Side-chain chemistry of a nanobody against a bacterial DNA base-flipping protein

The site considered here, on a bacterial DNA base-flipping protein, poses a problem of mixed chemistry. Its helices place aliphatic and aromatic side chains beside glutamines and an arginine, while the flanking loops offer prolines, tryptophans and exposed backbone. A binder must cover nonpolar surface without leaving buried polar groups short of partners.

Target sequence: MSEPDNFRQRVFQIIAAIPTGQVTTYGNVAQLAGSPRAARQVGGVLKKLPEGSTLPWHRVINRHGEISLQGEDFKRQRQALLAEGIVFKKGKVDLEKYGWKW

Starting nanobody sequence: EVQLVESGGGVVQPGGSLRLSCAASGFTSDIYMMYWYRQAAGIERELIARIITPSLIQYVDSVKGRFTISRDNSENTMYLQMNSLRAEDTGLYYCAAIEIDDLTNYLYGYWGQGTLVTVSS

Structure prediction before any mutation:
């Protein structure tokens, strides 16, 4: 029996709940999932999402307001956030303005 | 097939209480979230409460402290305990759910038929 099943499920539930036009951080997702020190593990869960997933993973960014992905993945995430009305200033999202207030 | 069936609506005086139930069946995934919405006449449906994870519950400000959402041990029935009811709480109350496919992570949404709550003297 795998220990992390409940954590992965809670991450999915939390990600699905992020409203359009808002963002949160890997650390906040980890805290809400009950494992506040597990931000890296949140990143791991999101990295393994299947191609057809409709989870709004694009709404999760790092604690500095930046997209952690690179290359084409960076472009896809940035474009998805722009389409929801989120504004970048010097590569950063204003977490006070666009941050999901839980 | 997923079915959500609300019950518990009725007529109550201001300051009164009601308990709504939503019996859920037919989910094929263990990963789902459940919601209460309400709709007053001539107004769009509004989210009022939801259970995101078993320990993560949200309310809109207008019902905080008066309404309590809960789920039984089986998590097949969700409840909304409504206390200190006001005339503005009158409306049709809907249970809703989002199911997350465990394999594809596609999101499926479902609605109940609604149960009417009337708060009047």
């Amino acid at each position: 029996m795998s220990e992390p099943d409940n954590f992965r499920q809670r991450v999915f539930q939390i990600i699905a709940a992020i409203p359009t036009g808002q963002v949160t951080t890997y650390g906040n997702v980890a805290q809400l999932a009950g494992s506040p020190r597990a931000a890296r593990q949140v990143g791991g869960v999101l990295k393994k999402l299947p191609e057809g997933s409709t989870l709004p993973w694009h709404r999760v960014i790092n604690r500095h307001g930046e997209i952690s992905l690179q290359g084409e993945d960076f472009k896809r995430q940035r474009q998805a956030l722009l389409a929801e009305g989120i504004v970048f200033k010097k590569g950063k999202v204003d977490l006070e303005k666009y941050g999901w207030k839980w | 097939e997923v079915q959500l069936v609300e019950s518990g609506g009725g007529v109550v005086q201001p300051g009164g209480s009601l308990r709504l139930s939503c019996a859920a069946s037919g989910f094929t995934s263990d990963i789902y979230m459940m919601y209460w919405y309400r709709q007053a006449a001539g107004i769009e449906r509004e989210l009022i409460a939801r259970i995101i994870t078993p320990s993560l519950i949200q309310y809109v400000d207008s019902v905080k402290g008066r309404f309590t959402i809960s789920r039984d041990n089986s998590e097949n029935t969700m409840y909304l305990q409504m206390n200190s009811l006001r005339a503005e709480d009158t409306g049709l109350y809907y249970c809703a759910a989002i199911e997350i496919d465990d394999l594809t992570n596609y999101l499926y949404g479902y609605w109940g038929q609604g149960t009417l709550v009337t708060v009047s003297s």

All structures and binding effects are computed, not measured, and may be mistaken. Residues are numbered sequentially along each chain, not by an antibody scheme.

In the starting model, the binder's CDR1 lies against the target helix bearing Gln13. CDR2 spans that helix and target Trp102, while CDR3 reaches target Phe12 and the loop around Thr54. Each mutant is made from and compared with the reference, meaning the best design so far.

1. Ile57Pro is predicted to be strongly unfavorable for binding. Binder Ile57, in CDR2, has no lasting contact with the target, yet the proline mutant cannot be placed on the target with confidence. Proline restricts backbone angles and lacks an amide hydrogen, so it may distort the segment carrying binder Leu56 and Gln58, which both touch the target. The starting design remains the reference.

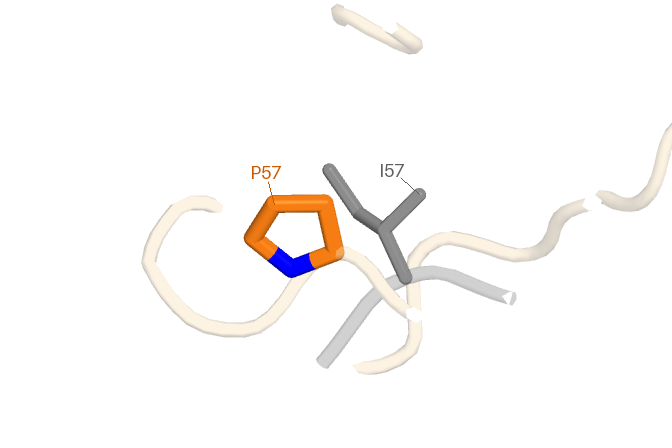
Ile57Pro, with the old side chain gray and the new one orange; target residues, blue in close-ups, are too distant to appear here. In every panel, a dashed line is a polar contact in that particular model; some don't hold up in repeat predictions, and the text doesn't count them.

2. Introduced into the reference, Ile31Ser produces no net change in predicted binding. In CDR1, isoleucine rests against target Gln9 and Gln13, whereas serine forms a hydrogen bond to Gln9. The polar interaction plausibly compensates for the lost packing, since glutamine offers both an amide and a short hydrocarbon stem. Ile31 is retained.

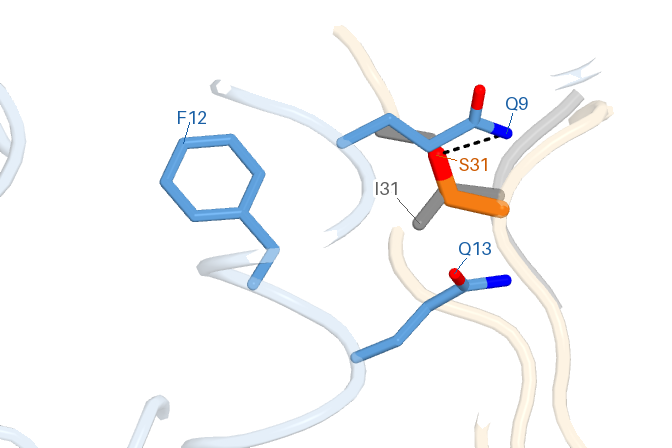
Ile31Ser beside target Gln9, Phe12 and Gln13.

3. Met33Val yields a much tighter predicted binder. This CDR1 methionine touches target Gln13 and Ala16, while valine reaches only Gln13. Elsewhere, binder Ile52 gains a backbone hydrogen bond to target Gln13 and contact with Trp100, and binder Ile100 reaches target Ala16, although binder Asn105 loses its packing against target Leu55. The shorter side chain may let the neighboring loops settle more closely around the helix. This mutant becomes the reference.

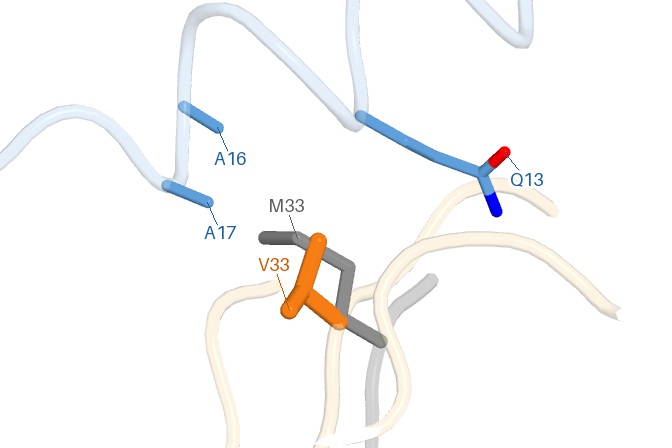
Met33Val beside target Gln13, Ala16 and Ala17.

4. Predicted binding after Asn105Leu is better than that of the reference. In CDR3, asparagine lies against target Phe12, Leu49 and Pro50, while its backbone forms hydrogen bonds to Ser53 and to the backbones of Thr54 and Leu55. Leucine keeps these bonds and the contacts with Phe12 and Pro50, though not Leu49. The likely advantage is chemical: an amide gives up water for little return among nonpolar neighbors, whereas leucine benefits from burial. The new reference carries Met33Val + Asn105Leu.

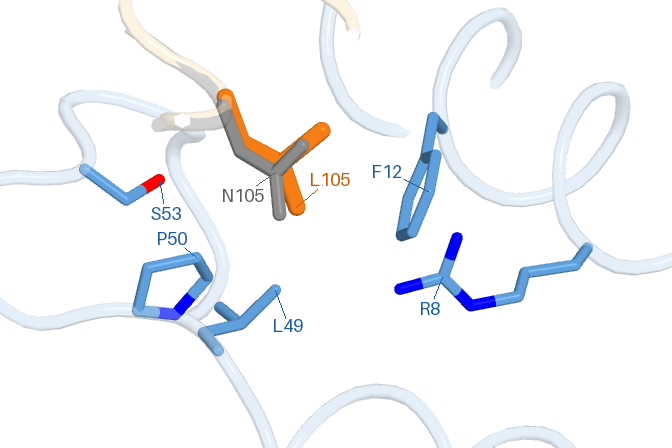
Asn105Leu with target Arg8, Phe12, Leu49, Pro50 and Ser53.

5. With Tyr35Leu installed, the nanobody is expected to be an equivalent binder. The CDR1 tyrosine only grazes target Ala16 and Ala17, and leucine makes no consistent contact. Binder Arg50 gains a hydrogen bond to the backbone of target Ala17, and binder Thr53 meets target Ile14, without net benefit. The aromatic ring appears to contribute little. The reference is unchanged.

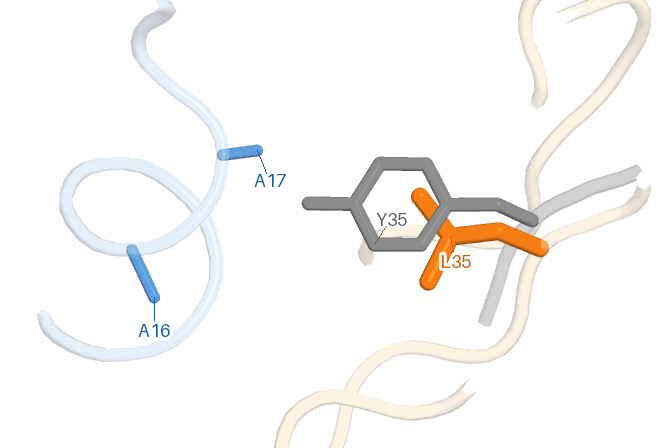
Tyr35Leu near target Ala16 and Ala17.

6. In the Thr104Ser mutant, the modelled interaction with the target is preserved. Either residue at this CDR3 position merely brushes target Pro50 and Ser53. Serine keeps the hydroxyl and drops a methyl group, which probably buries too little surface to matter. Thr104 stays.

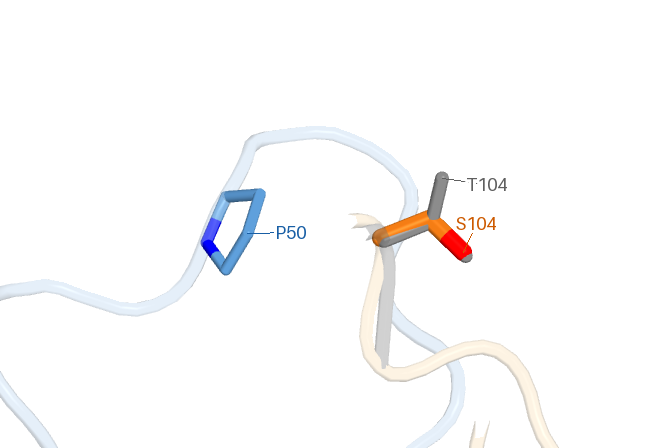
Thr104Ser near target Pro50.

7. Tyr35Lys has no appreciable effect on predicted binding. Lysine gives up the tyrosine's faint contact with target Ala16 and Ala17. Binder Arg50 and Thr53 gain the same interactions as with leucine here, and binder Ile98 now touches target Ala16. Tolerance of both a hydrocarbon and a charge suggests that position 35 lies outside the tightly buried interface. The mutation is not carried forward.

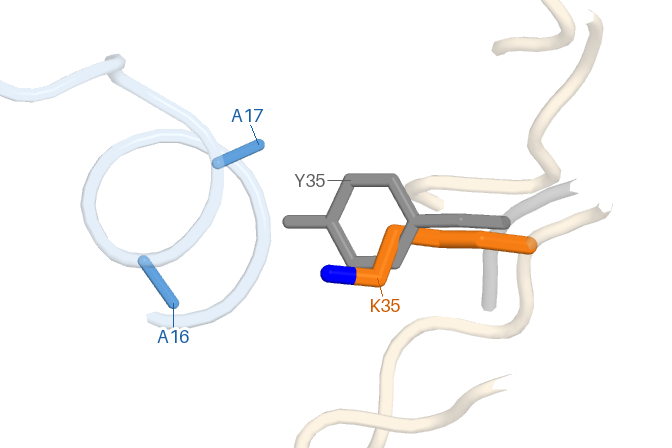
Tyr35Lys near target Ala16 and Ala17.

8. Introduced into the reference, Ile57Ala leaves computed binding about the same. Isoleucine makes no persistent target contact, and alanine only skims target Trp102. Since most of this CDR2 side chain can be removed, the earlier proline result more likely reflects a backbone constraint than the loss of isoleucine. The reference keeps Ile57.

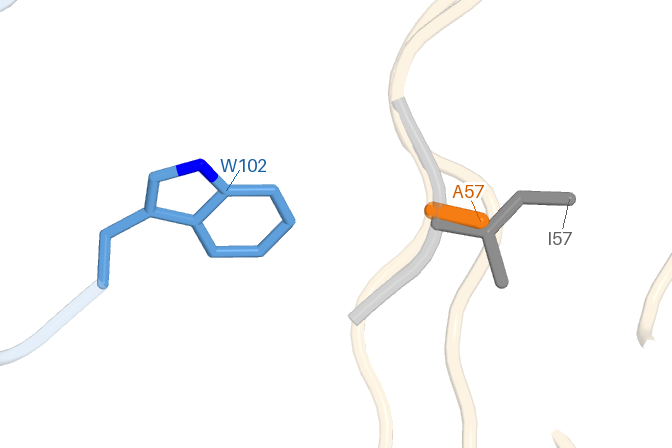
Ile57Ala near target Trp102.

9. Ile100Ser yields a far looser binder in the prediction. This CDR3 isoleucine sits against target Phe12 and Ala16, and serine holds neither contact. The nanobody shifts on the target, so that binder Ile31 loses target Gln9 and Gln13, and binder Val33 also loses Gln13. A small hydroxyl side chain is a poor cover for a nonpolar patch, and the wider losses suggest that Ile100 also helps hold CDR1 against the helix. Ile100 is retained.

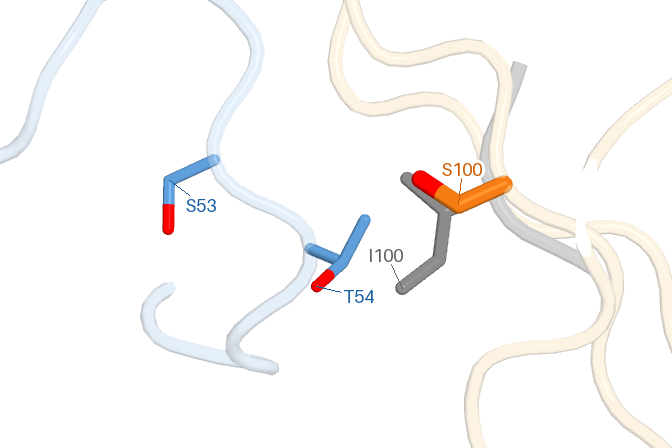
Ile100Ser, with the old binder laid onto the new pose and target Ser53 and Thr54 drawn.

10. Predicted binding after Leu56Trp is worse than that of the reference. In CDR2, leucine fits against target Ile14, Leu32 and Trp102. Tryptophan keeps these partners and adds target Trp100, while binder Thr53 gains contact with target Ile14. However, binder Ile52 loses its backbone hydrogen bond to target Gln13. The bulky indole may displace the loop enough to outweigh the added contact. Leu56 stays.

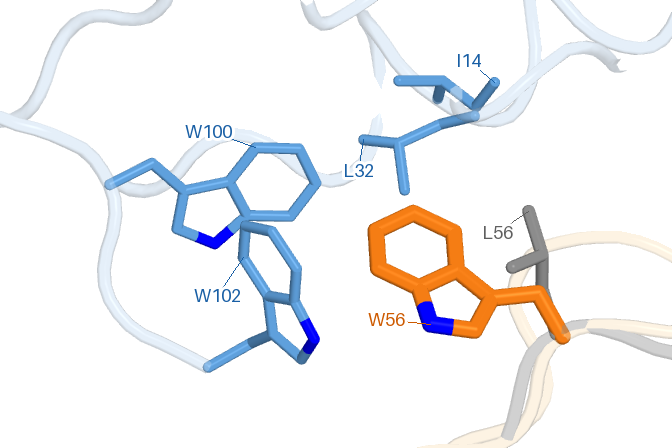
Leu56Trp with target Ile14, Leu32, Trp100 and Trp102.

11. With Ile52His installed, the nanobody is expected to be a greatly inferior binder. The CDR2 isoleucine nestles among target Gln13, Ile14, Ala17, Trp100 and Trp102, and its backbone forms a hydrogen bond to Gln13. Histidine instead bonds to the backbone of Gln13 and lies against only Gln13 and Trp102. Its flat, polar ring seems unable to fill this largely nonpolar space as a branched hydrocarbon does. The reference stands.

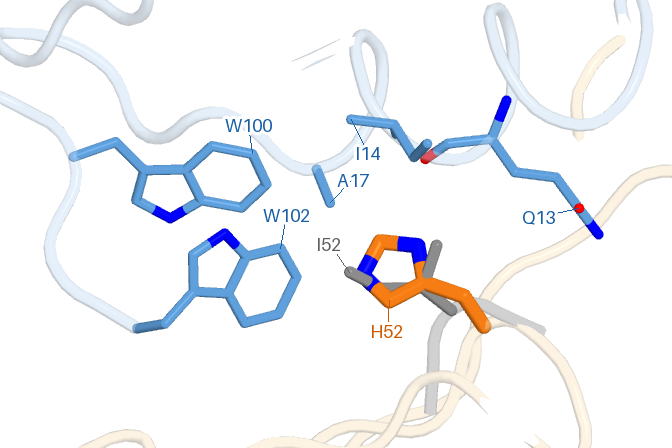
Ile52His with target Gln13, Ile14, Ala17, Trp100 and Trp102.

12. In the Gln58Ile mutant, the computed strength of the interaction is maintained. Glutamine and isoleucine at this CDR2 position both lean on target Trp102. Either can present hydrocarbon surface to the tryptophan, so the amide appears dispensable, and greater hydrophobicity brings no evident reward. Gln58 is kept.

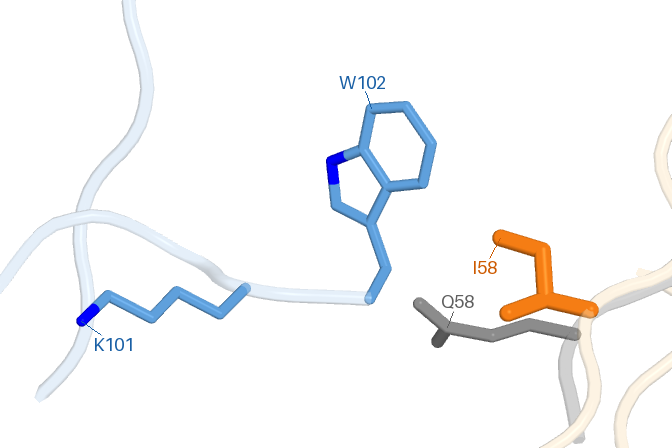
Gln58Ile beside target Lys101 and Trp102.

13. Thr104Val is predicted to be neutral for binding. Valine replaces the hydroxyl with a methyl while keeping the branched shape. The glancing CDR3 contacts with target Pro50 and Ser53 extend to Glu51 and Gly52, but none becomes substantial. Together with the serine mutant, this suggests that neither branch of threonine is essential. The reference is unchanged.

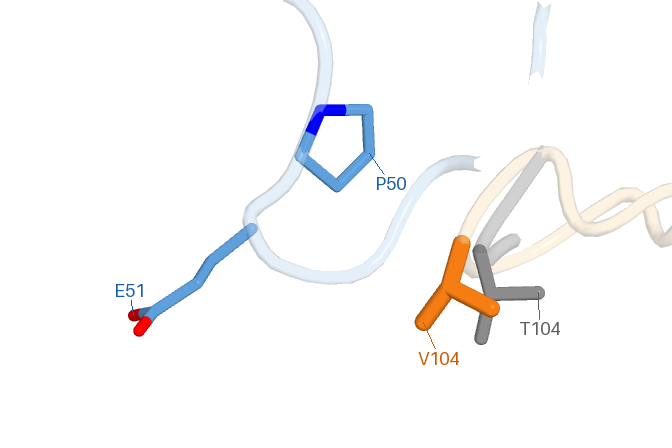
Thr104Val near target Pro50 and Glu51.

14. Introduced into the reference, Leu105Asp produces a large loss in predicted binding. Aspartate still touches target Phe12 and Pro50, adds Leu49, and forms a salt bridge with Arg8. However, leucine's backbone hydrogen bonds to target Ser53, Thr54 and Leu55 disappear, as does the one from binder Ile52 to target Gln13. Binder Arg50 gains a bond to the backbone of target Ala17, and binder Leu107 settles against target Thr54. These gains and the salt bridge apparently cannot repay the cost of placing a charge among nonpolar groups and disrupting CDR3's backbone pairing. Leu105 stays.

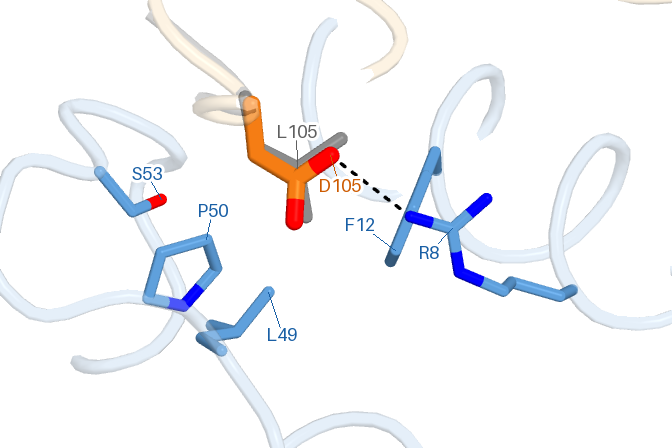
Leu105Asp with target Arg8, Phe12, Leu49, Pro50 and Ser53.

15. Modelled binding after Gln58Trp is on par with that of the reference. Glutamine rests against target Trp102, whereas the new tryptophan scarcely reaches it, and binder Ile52 loses contact with target Trp100. Neighboring aromatic rings do not necessarily stack. The contacts do not explain why these losses carry no clear penalty. The mutation is not adopted.

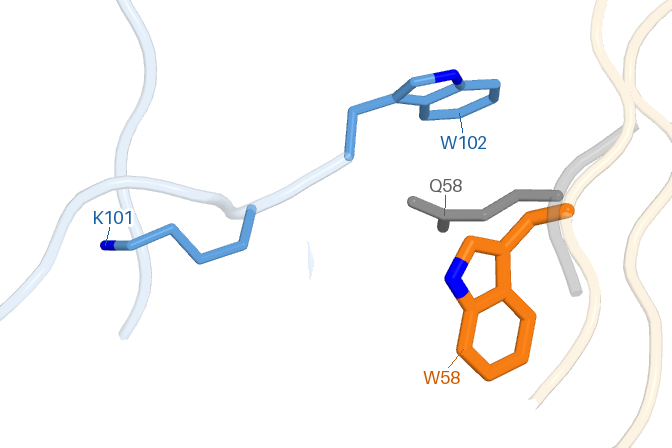
Gln58Trp beside target Lys101 and Trp102.

16. In the Ile52Gly mutant, the predicted interaction is greatly weakened. Glycine loses the isoleucine's contacts with target Ile14, Ala17, Trp100 and Trp102, and keeps only a faint touch on Gln13, without the hydrogen bond. Binder Leu56 also loses target Leu32, although binder Gln58 gains a hydrogen bond to the backbone of target Trp102. Removing the side chain probably leaves a cavity and loosens CDR2. As with histidine, the result points to a need for nonpolar bulk of suitable shape. Ile52 is retained.

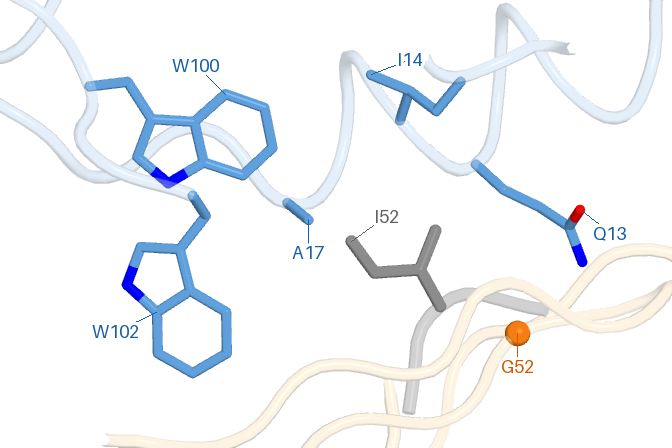
Ile52Gly with target Gln13, Ile14, Ala17, Trp100 and Trp102.

The best design of the series is Met33Val + Asn105Leu. It is predicted to bind far better than the starting nanobody, and its interface is modelled with confidence.

Final sequence: EVQLVESGGGVVQPGGSLRLSCAASGFTSDIYVMYWYRQAAGIERELIARIITPSLIQYVDSVKGRFTISRDNSENTMYLQMNSLRAEDTGLYYCAAIEIDDLTLYLYGYWGQGTLVTVSS

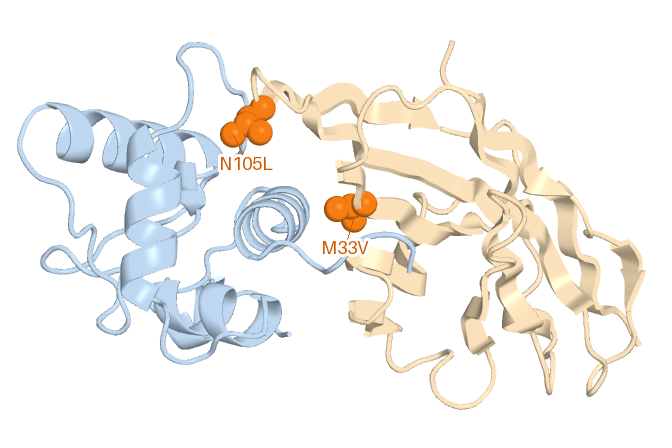
The final complex, with the target pale blue, the binder pale orange and the side chains from Met33Val + Asn105Leu as orange spheres.

For this target, the predictions favor aliphatic side chains of fitting size around the helix that runs through target Phe12, Gln13 and Ala17. Binder Ile52 and Ile100 appear to be the main anchors, the first between the helix and the target's terminal tryptophans, the second against target Phe12 and Ala16. At binder position 105, leucine is preferred to asparagine and strongly preferred to aspartate, combining nonpolar contact with backbone hydrogen bonds to target Ser53 through Leu55. Size matters too, since valine is favored over methionine at binder position 33, and leucine over tryptophan at 56.

Binder positions 31, 35, 58 and 104 tolerate the replacements tried but show no predicted gain, and position 57 accepts alanine. The predictions argue against proline at 57, small or polar residues at 52 and 100, excess bulk at 33 and 56, and a negative charge at 105, even when it offers a salt bridge.